Q: What surface of the target does this nanobody cover?

A: It covers a face made of strands, their adjoining loops and part of a helix, with an acidic patch beside a more hydrophobic one. The target is a HicB-like antitoxin domain-containing protein from Megalodesulfovibrio gigas, possibly just one domain of it. All structures and effects on binding described here are computer predictions, not laboratory measurements.

Q: The target sequence is MELTIEFDREDDGRWIAEVPELPGVLVYGVTREEAEDRATALAFRVLAEQIEGGAIHSRQTKTVCFA

The starting nanobody is QVQLVESGGGLVQAGDSLRLSCAASGRTLKRYPDGWFRQALGKEREFVAVIFSSNGLTYYTDSVKGRFTISRDNAKNTVYLQMNSLKPEDTAVYYCARFVPGYGYNYYSSDEYDYWGQGTQVTVSS

This is the structural model for those sequences.
């Protein structure tokens, strides 16, 4: 499974990280690294919910790559 | 602070079309999903549609798929809801809302949206 983290910055300096393959994974961080970590953590929570709900099988997430 | 103002509601017949507009003003954000919710009399507010600013992807509740289209005009800072083949069960107050980056990811939940318009009434008679 390949996911993308896109970064942006609000005018007030906050960092944005978004995973467009997982709609709704959109977070702020004080630093780029914090935004990245928060987006990554939220992405895993979304995948966990999809597995529990039966939308995907756990084998589809044996390898997760962020580009 | 972001201000959202809906327009375009009205009274129409079943089978008609309407186009709702949601003009955004105030603070400019780089990334934000915008959505439409609706609330019929005596019911909970329910998700209708969302559009993501970064990639333009759209999602709809099942009951409106194929009939409603959400779109965005970035130059006008305006989100639209084109409603075709309207049915009496589409009668509701329609709200636009803006999802701001945070810890939530449930774009279909009204609790995840920070900014709301005042609503515009859509009434579809049979």

How are the residues numbered?

A: Sequentially along each chain, without an antibody numbering scheme.

Q: The first round makes the edit Phe99→Leu in the binder's CDR3. How does it fare?

A: It scores below the starting design, which stays the current lead. Phe99 only grazes the target's Gly24, yet with leucine the binder cannot be placed reliably. So slight a contact does not explain the drop.

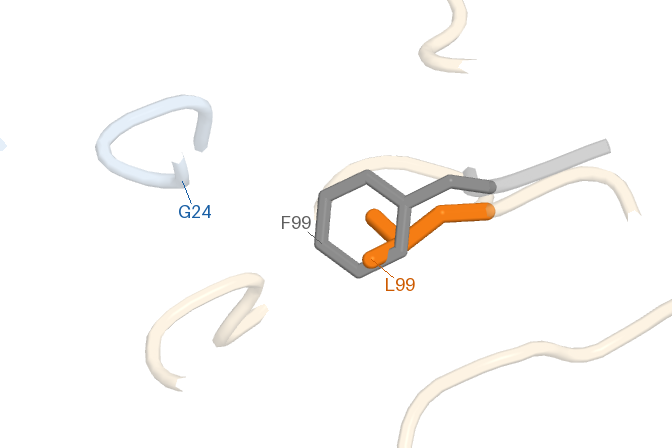
Phe99→Leu near the target's Gly24, with the old side chain gray, the new one orange and the target's residues blue. Only one of the repeated predictions is pictured each time, with dashes for its possible hydrogen bonds; a bond that most other predictions lack is treated as absent in the text.

Q: What about Asn55→Asp in CDR2?

A: This also scores below the current lead. Asn55 brushes the target's Pro20, and the aspartate variant has no dependable binding position. A negative charge may be unwelcome near the target's acidic strands.

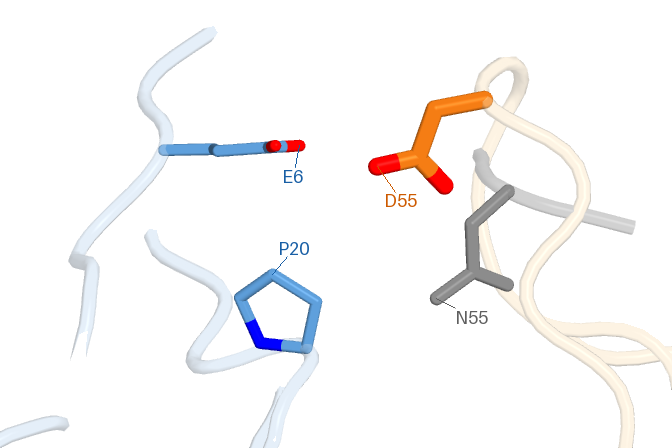
Asn55→Asp, shown with the target's Glu6 and Pro20.

Q: How does Tyr32→Val in CDR1 do?

A: It comes out about level and is not kept. Tyr32 lightly touches the target's Leu26, while valine skims Glu10, Leu26 and Tyr28. The binder's Lys30 gains a hydrogen bond to the backbone of the target's Arg9 but stops packing against Asp8 and Glu10, and the binder's Arg31 comes away from Leu26. These shifts may offset one another.

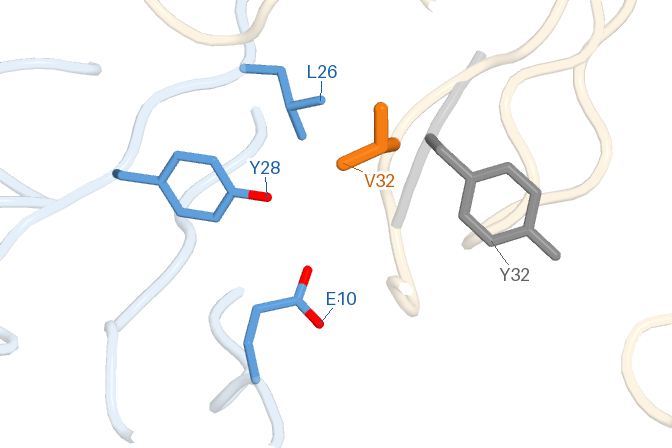
Tyr32→Val beside the target's Glu10, Leu26 and Tyr28.

Q: What happens with Phe99→Lys in CDR3?

A: It scores above the current lead and takes its place. The faint contact with the target's Gly24 goes, and lysine makes no lasting contact of its own, so the contacts do not explain the gain. Since leucine does worse here, simply removing the ring is not enough. A positive charge may suit this acidic target, or lysine may suit the loop itself.

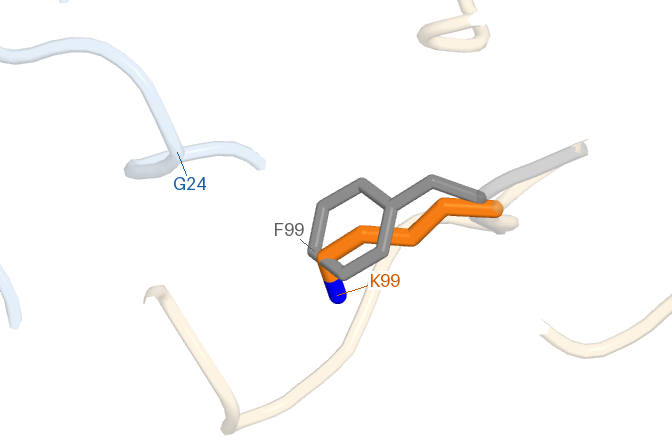
Phe99→Lys, shown with the target's Gly24.

Q: With Lys99 carried forward, what does Lys30→Arg in CDR1 do?

A: The result is much the same, so Lys30 stays. Both residues rest against the target's Asp8 and Glu10 and make a backbone hydrogen bond to Glu10. The salt bridge moves from Asp11 to Asp8, suggesting that either long, positive side chain can find a partner in this patch.

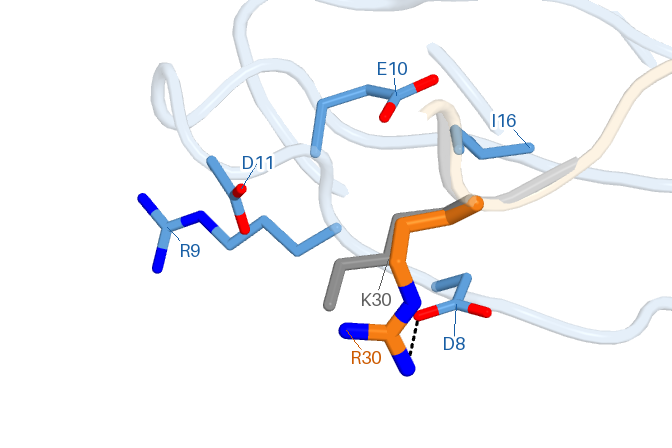
Lys30→Arg among the target's Asp8, Arg9, Glu10, Asp11 and Ile16.

Q: And Tyr59→Ser in CDR2?

A: It roughly ties with the current lead and is set aside. The tyrosine ring lies against the target's Pro23, whereas the small serine holds no contact. The binder's Leu57 settles against Pro23 instead.

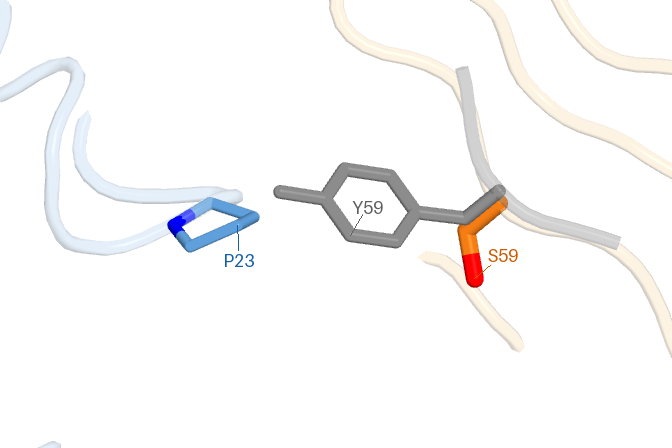
Tyr59→Ser next to the target's Pro23.

Q: Does Tyr59→Asn behave any differently?

A: No, it is about even too, and Tyr59 stays. Asparagine also gives up the target's Pro23, this time with no replacement contact. The ring therefore seems dispensable, perhaps because the binder's Phe52 and Tyr107 also cover that proline.

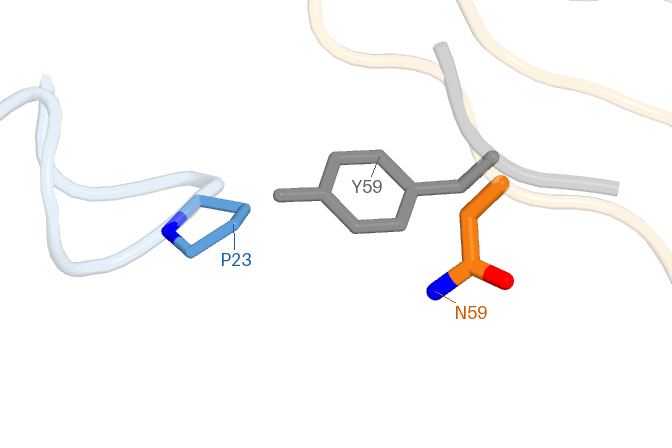
Tyr59→Asn next to the target's Pro23.

Q: Where does Tyr32→Ile in CDR1 land?

A: It scores below the current lead and is dropped. Tyrosine has only a glancing contact with the target's Leu26, but with isoleucine the complex becomes uncertain. The contacts do not explain why the similar valine is tolerated, and that comparison is imperfect because the valine design lacks Lys99.

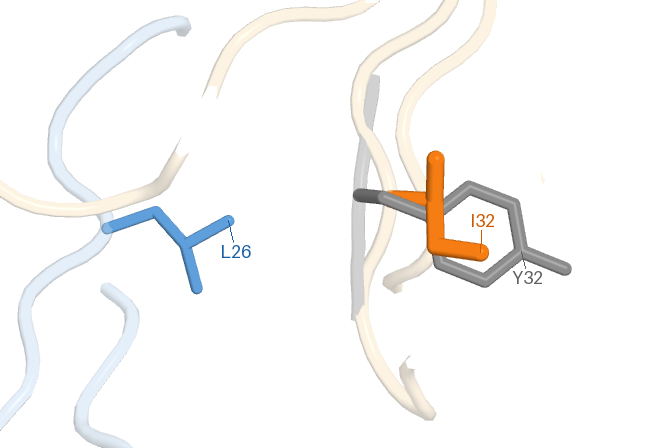
Tyr32→Ile near the target's Leu26.

Q: What comes of Ser54→Lys in CDR2?

A: There is no real change, and serine remains. Ser54 hydrogen-bonds to the target's Glu18, while lysine just skirts Glu6 and Glu18 without forming a salt bridge. Loose charge attraction may make up for the lost bond, but placing a lysine near acids is evidently no guarantee of a gain.

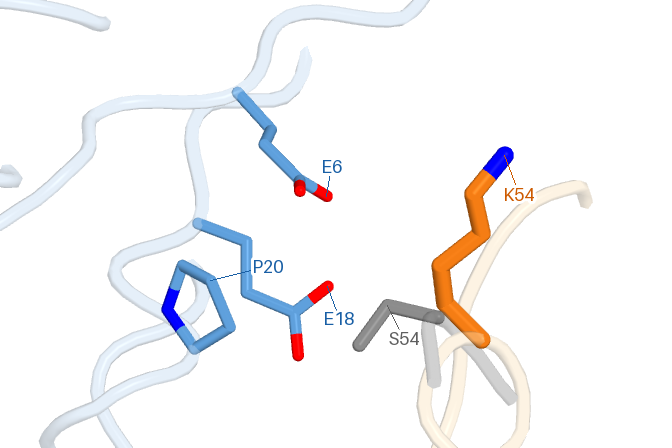
Ser54→Lys with the target's Glu6, Glu18 and Pro20.

Q: How about Pro101→Val in CDR3?

A: That scores far below the current lead. Pro101 nestles against the target's Leu26, Val27 and Tyr28, and the valine variant finds no convincing fit. Valine is similar in size and also hydrophobic, but lacks the ring that restrains proline's backbone.

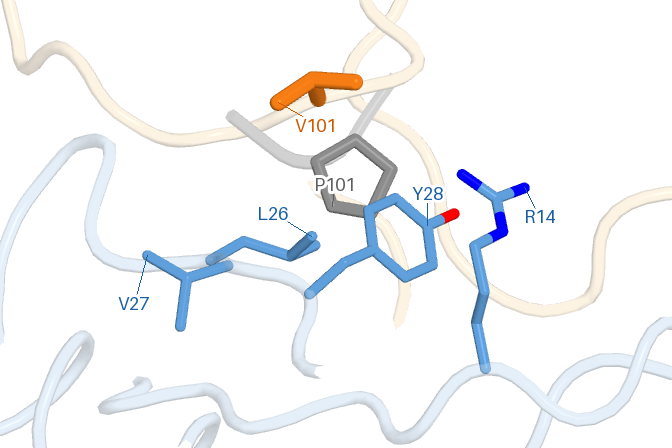
Pro101→Val with the target's Arg14, Leu26, Val27 and Tyr28.

Q: And Pro101→Gly?

A: Glycine also scores far below the current lead, with no trustworthy placement. It removes both the side chain that meets the target's Leu26, Val27 and Tyr28 and the backbone restraint. That restraint may help the binder's neighbouring Gly102 make its backbone-to-backbone hydrogen bond with Leu26.

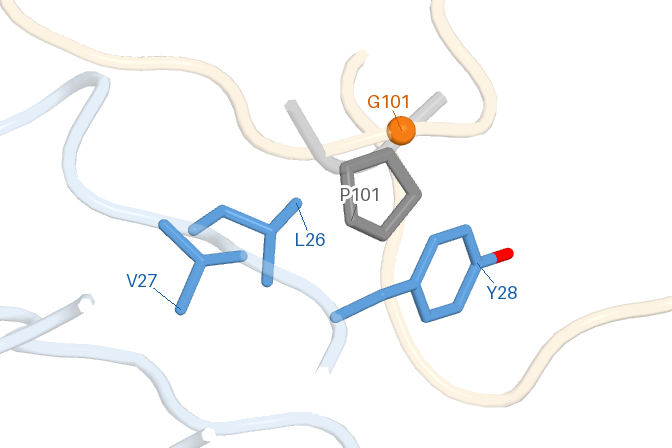
Pro101→Gly laid onto the earlier design's pose, with the target's Leu26, Val27 and Tyr28.

Q: What is the outcome of Leu57→Asn in CDR2?

A: The variant scores above the current lead and replaces it. Leucine only just reaches the target's Pro20, and asparagine has no persistent contact, so no new interaction accounts for the gain. A polar side chain may be more comfortable where a hydrophobic one has little to bury itself against.

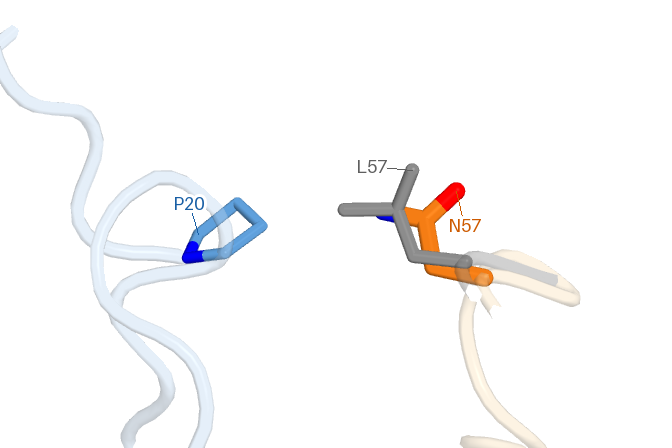
Leu57→Asn near the target's Pro20.

Q: Now that the current lead carries Lys99 and Asn57, how does Pro101→Val fare?

A: Once again it scores far below. Proline's fit against the target's Leu26, Val27 and Tyr28 gives way to an uncertain complex, so the change in CDR2 does not make this substitution tolerable.

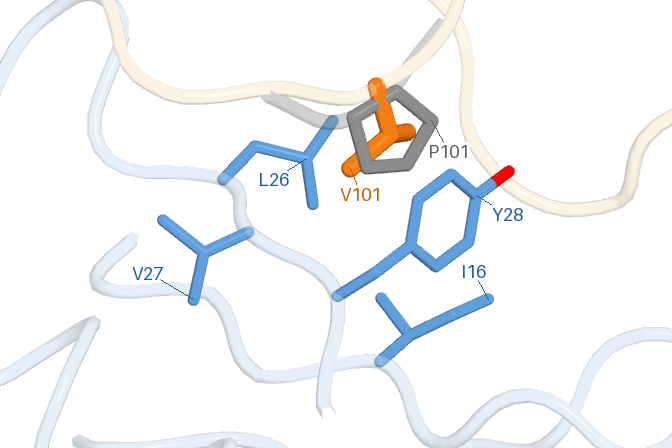
Pro101→Val with the target's Ile16, Leu26, Val27 and Tyr28.

Q: What does Arg27→Trp in CDR1 bring?

A: A large drop, scoring well below the current lead. Arg27 forms a salt bridge with the target's Asp12, though it also sits near the like-charged Arg14. With tryptophan, no reliable arrangement emerges. Losing the salt bridge, adding a bulky ring at a charged site, or both, probably outweighs any relief from repulsion.

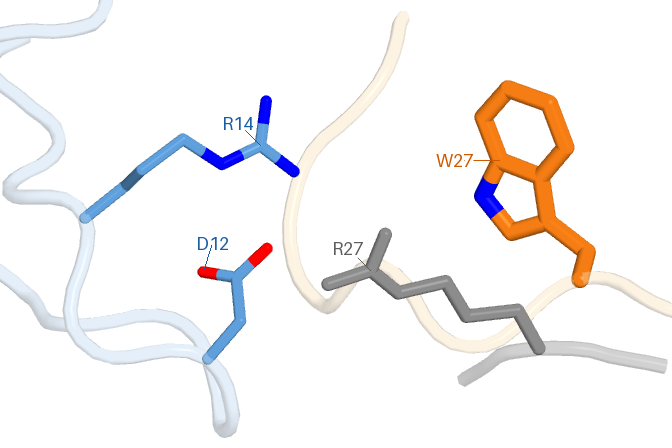
Arg27→Trp beside the target's Asp12 and Arg14.

Q: How does Pro101→Leu in CDR3 compare?

A: It too scores far below the current lead. Leucine offers more hydrophobic surface for the target's Leu26, Val27 and Tyr28, yet the binder no longer docks convincingly. With smaller, similar and larger replacements all losing, proline's particular shape and rigidity look like what matters.

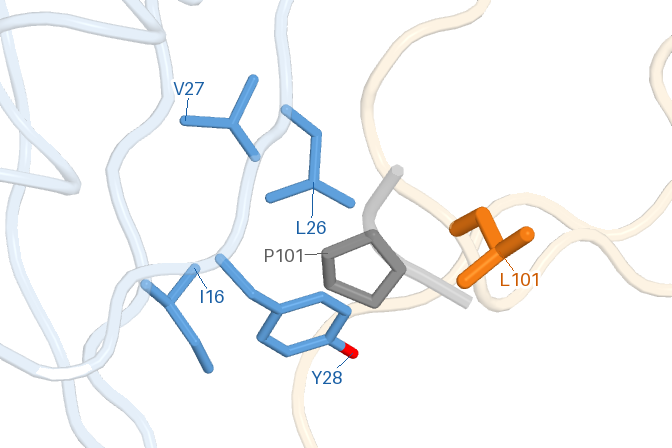
Pro101→Leu with the target's Ile16, Leu26, Val27 and Tyr28.

Q: What about Pro33→Ile in CDR1?

A: This scores far above the current lead and is carried forward. Both residues press against the target's Leu26. Elsewhere, the binder's Pro101 now also reaches the target's Ile16, while the binder's Tyr105 leaves Gly24. Isoleucine may fill the space beside Leu26 better, or free the backbone so that the loops settle more snugly on the hydrophobic patch.

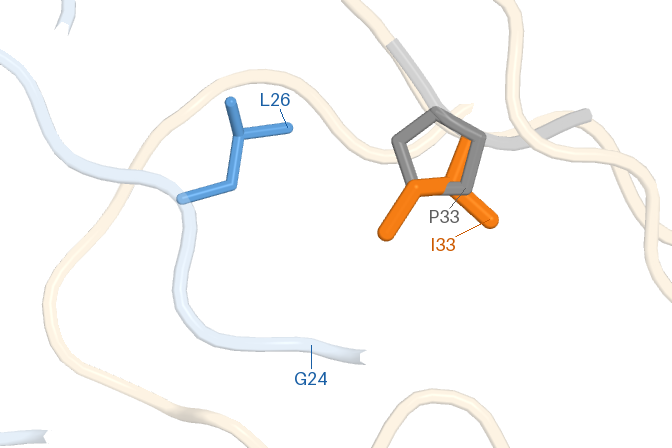
Pro33→Ile with the target's Gly24 and Leu26.

Q: And Thr28→Lys in CDR1?

A: It makes little difference and is not adopted. Threonine and lysine each make only marginal contact with the target's Glu10, so the added charge appears poorly placed to pair with it.

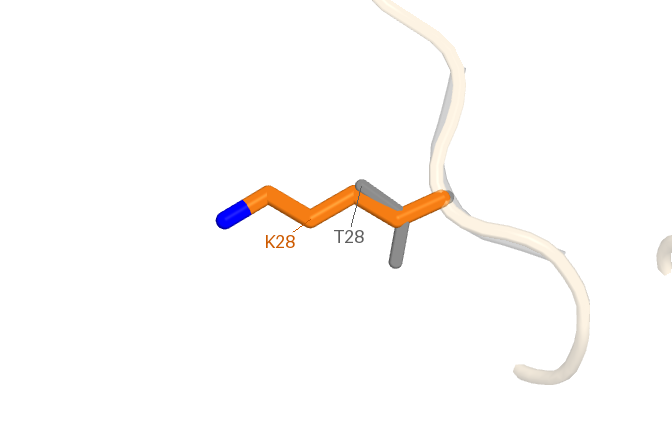
Thr28→Lys, with no target residue close enough to be drawn.

Q: Which design is best overall?

A: The one combining Phe99→Lys, Leu57→Asn and Pro33→Ile. It scores far above the starting design, and its predicted interface is confident.

Its sequence is QVQLVESGGGLVQAGDSLRLSCAASGRTLKRYIDGWFRQALGKEREFVAVIFSSNGNTYYTDSVKGRFTISRDNAKNTVYLQMNSLKPEDTAVYYCARKVPGYGYNYYSSDEYDYWGQGTQVTVSS

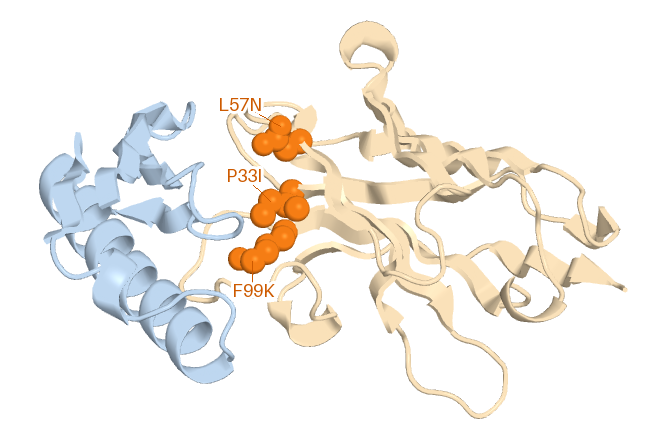
The whole final complex, with the target pale blue, the binder pale orange and the side chains that differ from the start as orange spheres.

Q: So what does this target want from a binder?

A: The predictions favor positive side chains in CDR1 facing the acidic patch. The binder's Arg27 pairs with the target's Asp12, Lys30 with Asp11, and Arg31 with Glu6, Asp8 and Glu18. Arginine serves about as well as lysine at position 30.

They also favor a close hydrophobic fit around the target's Leu26. The binder's Ile33 meets that leucine, Pro101 covers it along with Ile16, Val27 and Tyr28, Val100 rests on Tyr28, and Gly102 pairs with the strand's backbone.

Aromatic residues complete the modelled interface. The binder's Phe52 and Tyr107 lie on the target's Pro23, Tyr103 lies on Arg45 in the helix, and Tyr105 contacts Leu42 and Val46 while hydrogen-bonding to Glu49. These four, like Arg31, Val100 and Gly102, are never edited, so their importance is inferred from contacts alone.

At the margins, the predictions prefer lysine at binder position 99 and asparagine at 57, and tolerate the substitutions tried at 28, 54 and 59. They disfavor leucine at 99, aspartate at 55 and isoleucine at 32, and most strongly tryptophan at 27 and every replacement tried for Pro101.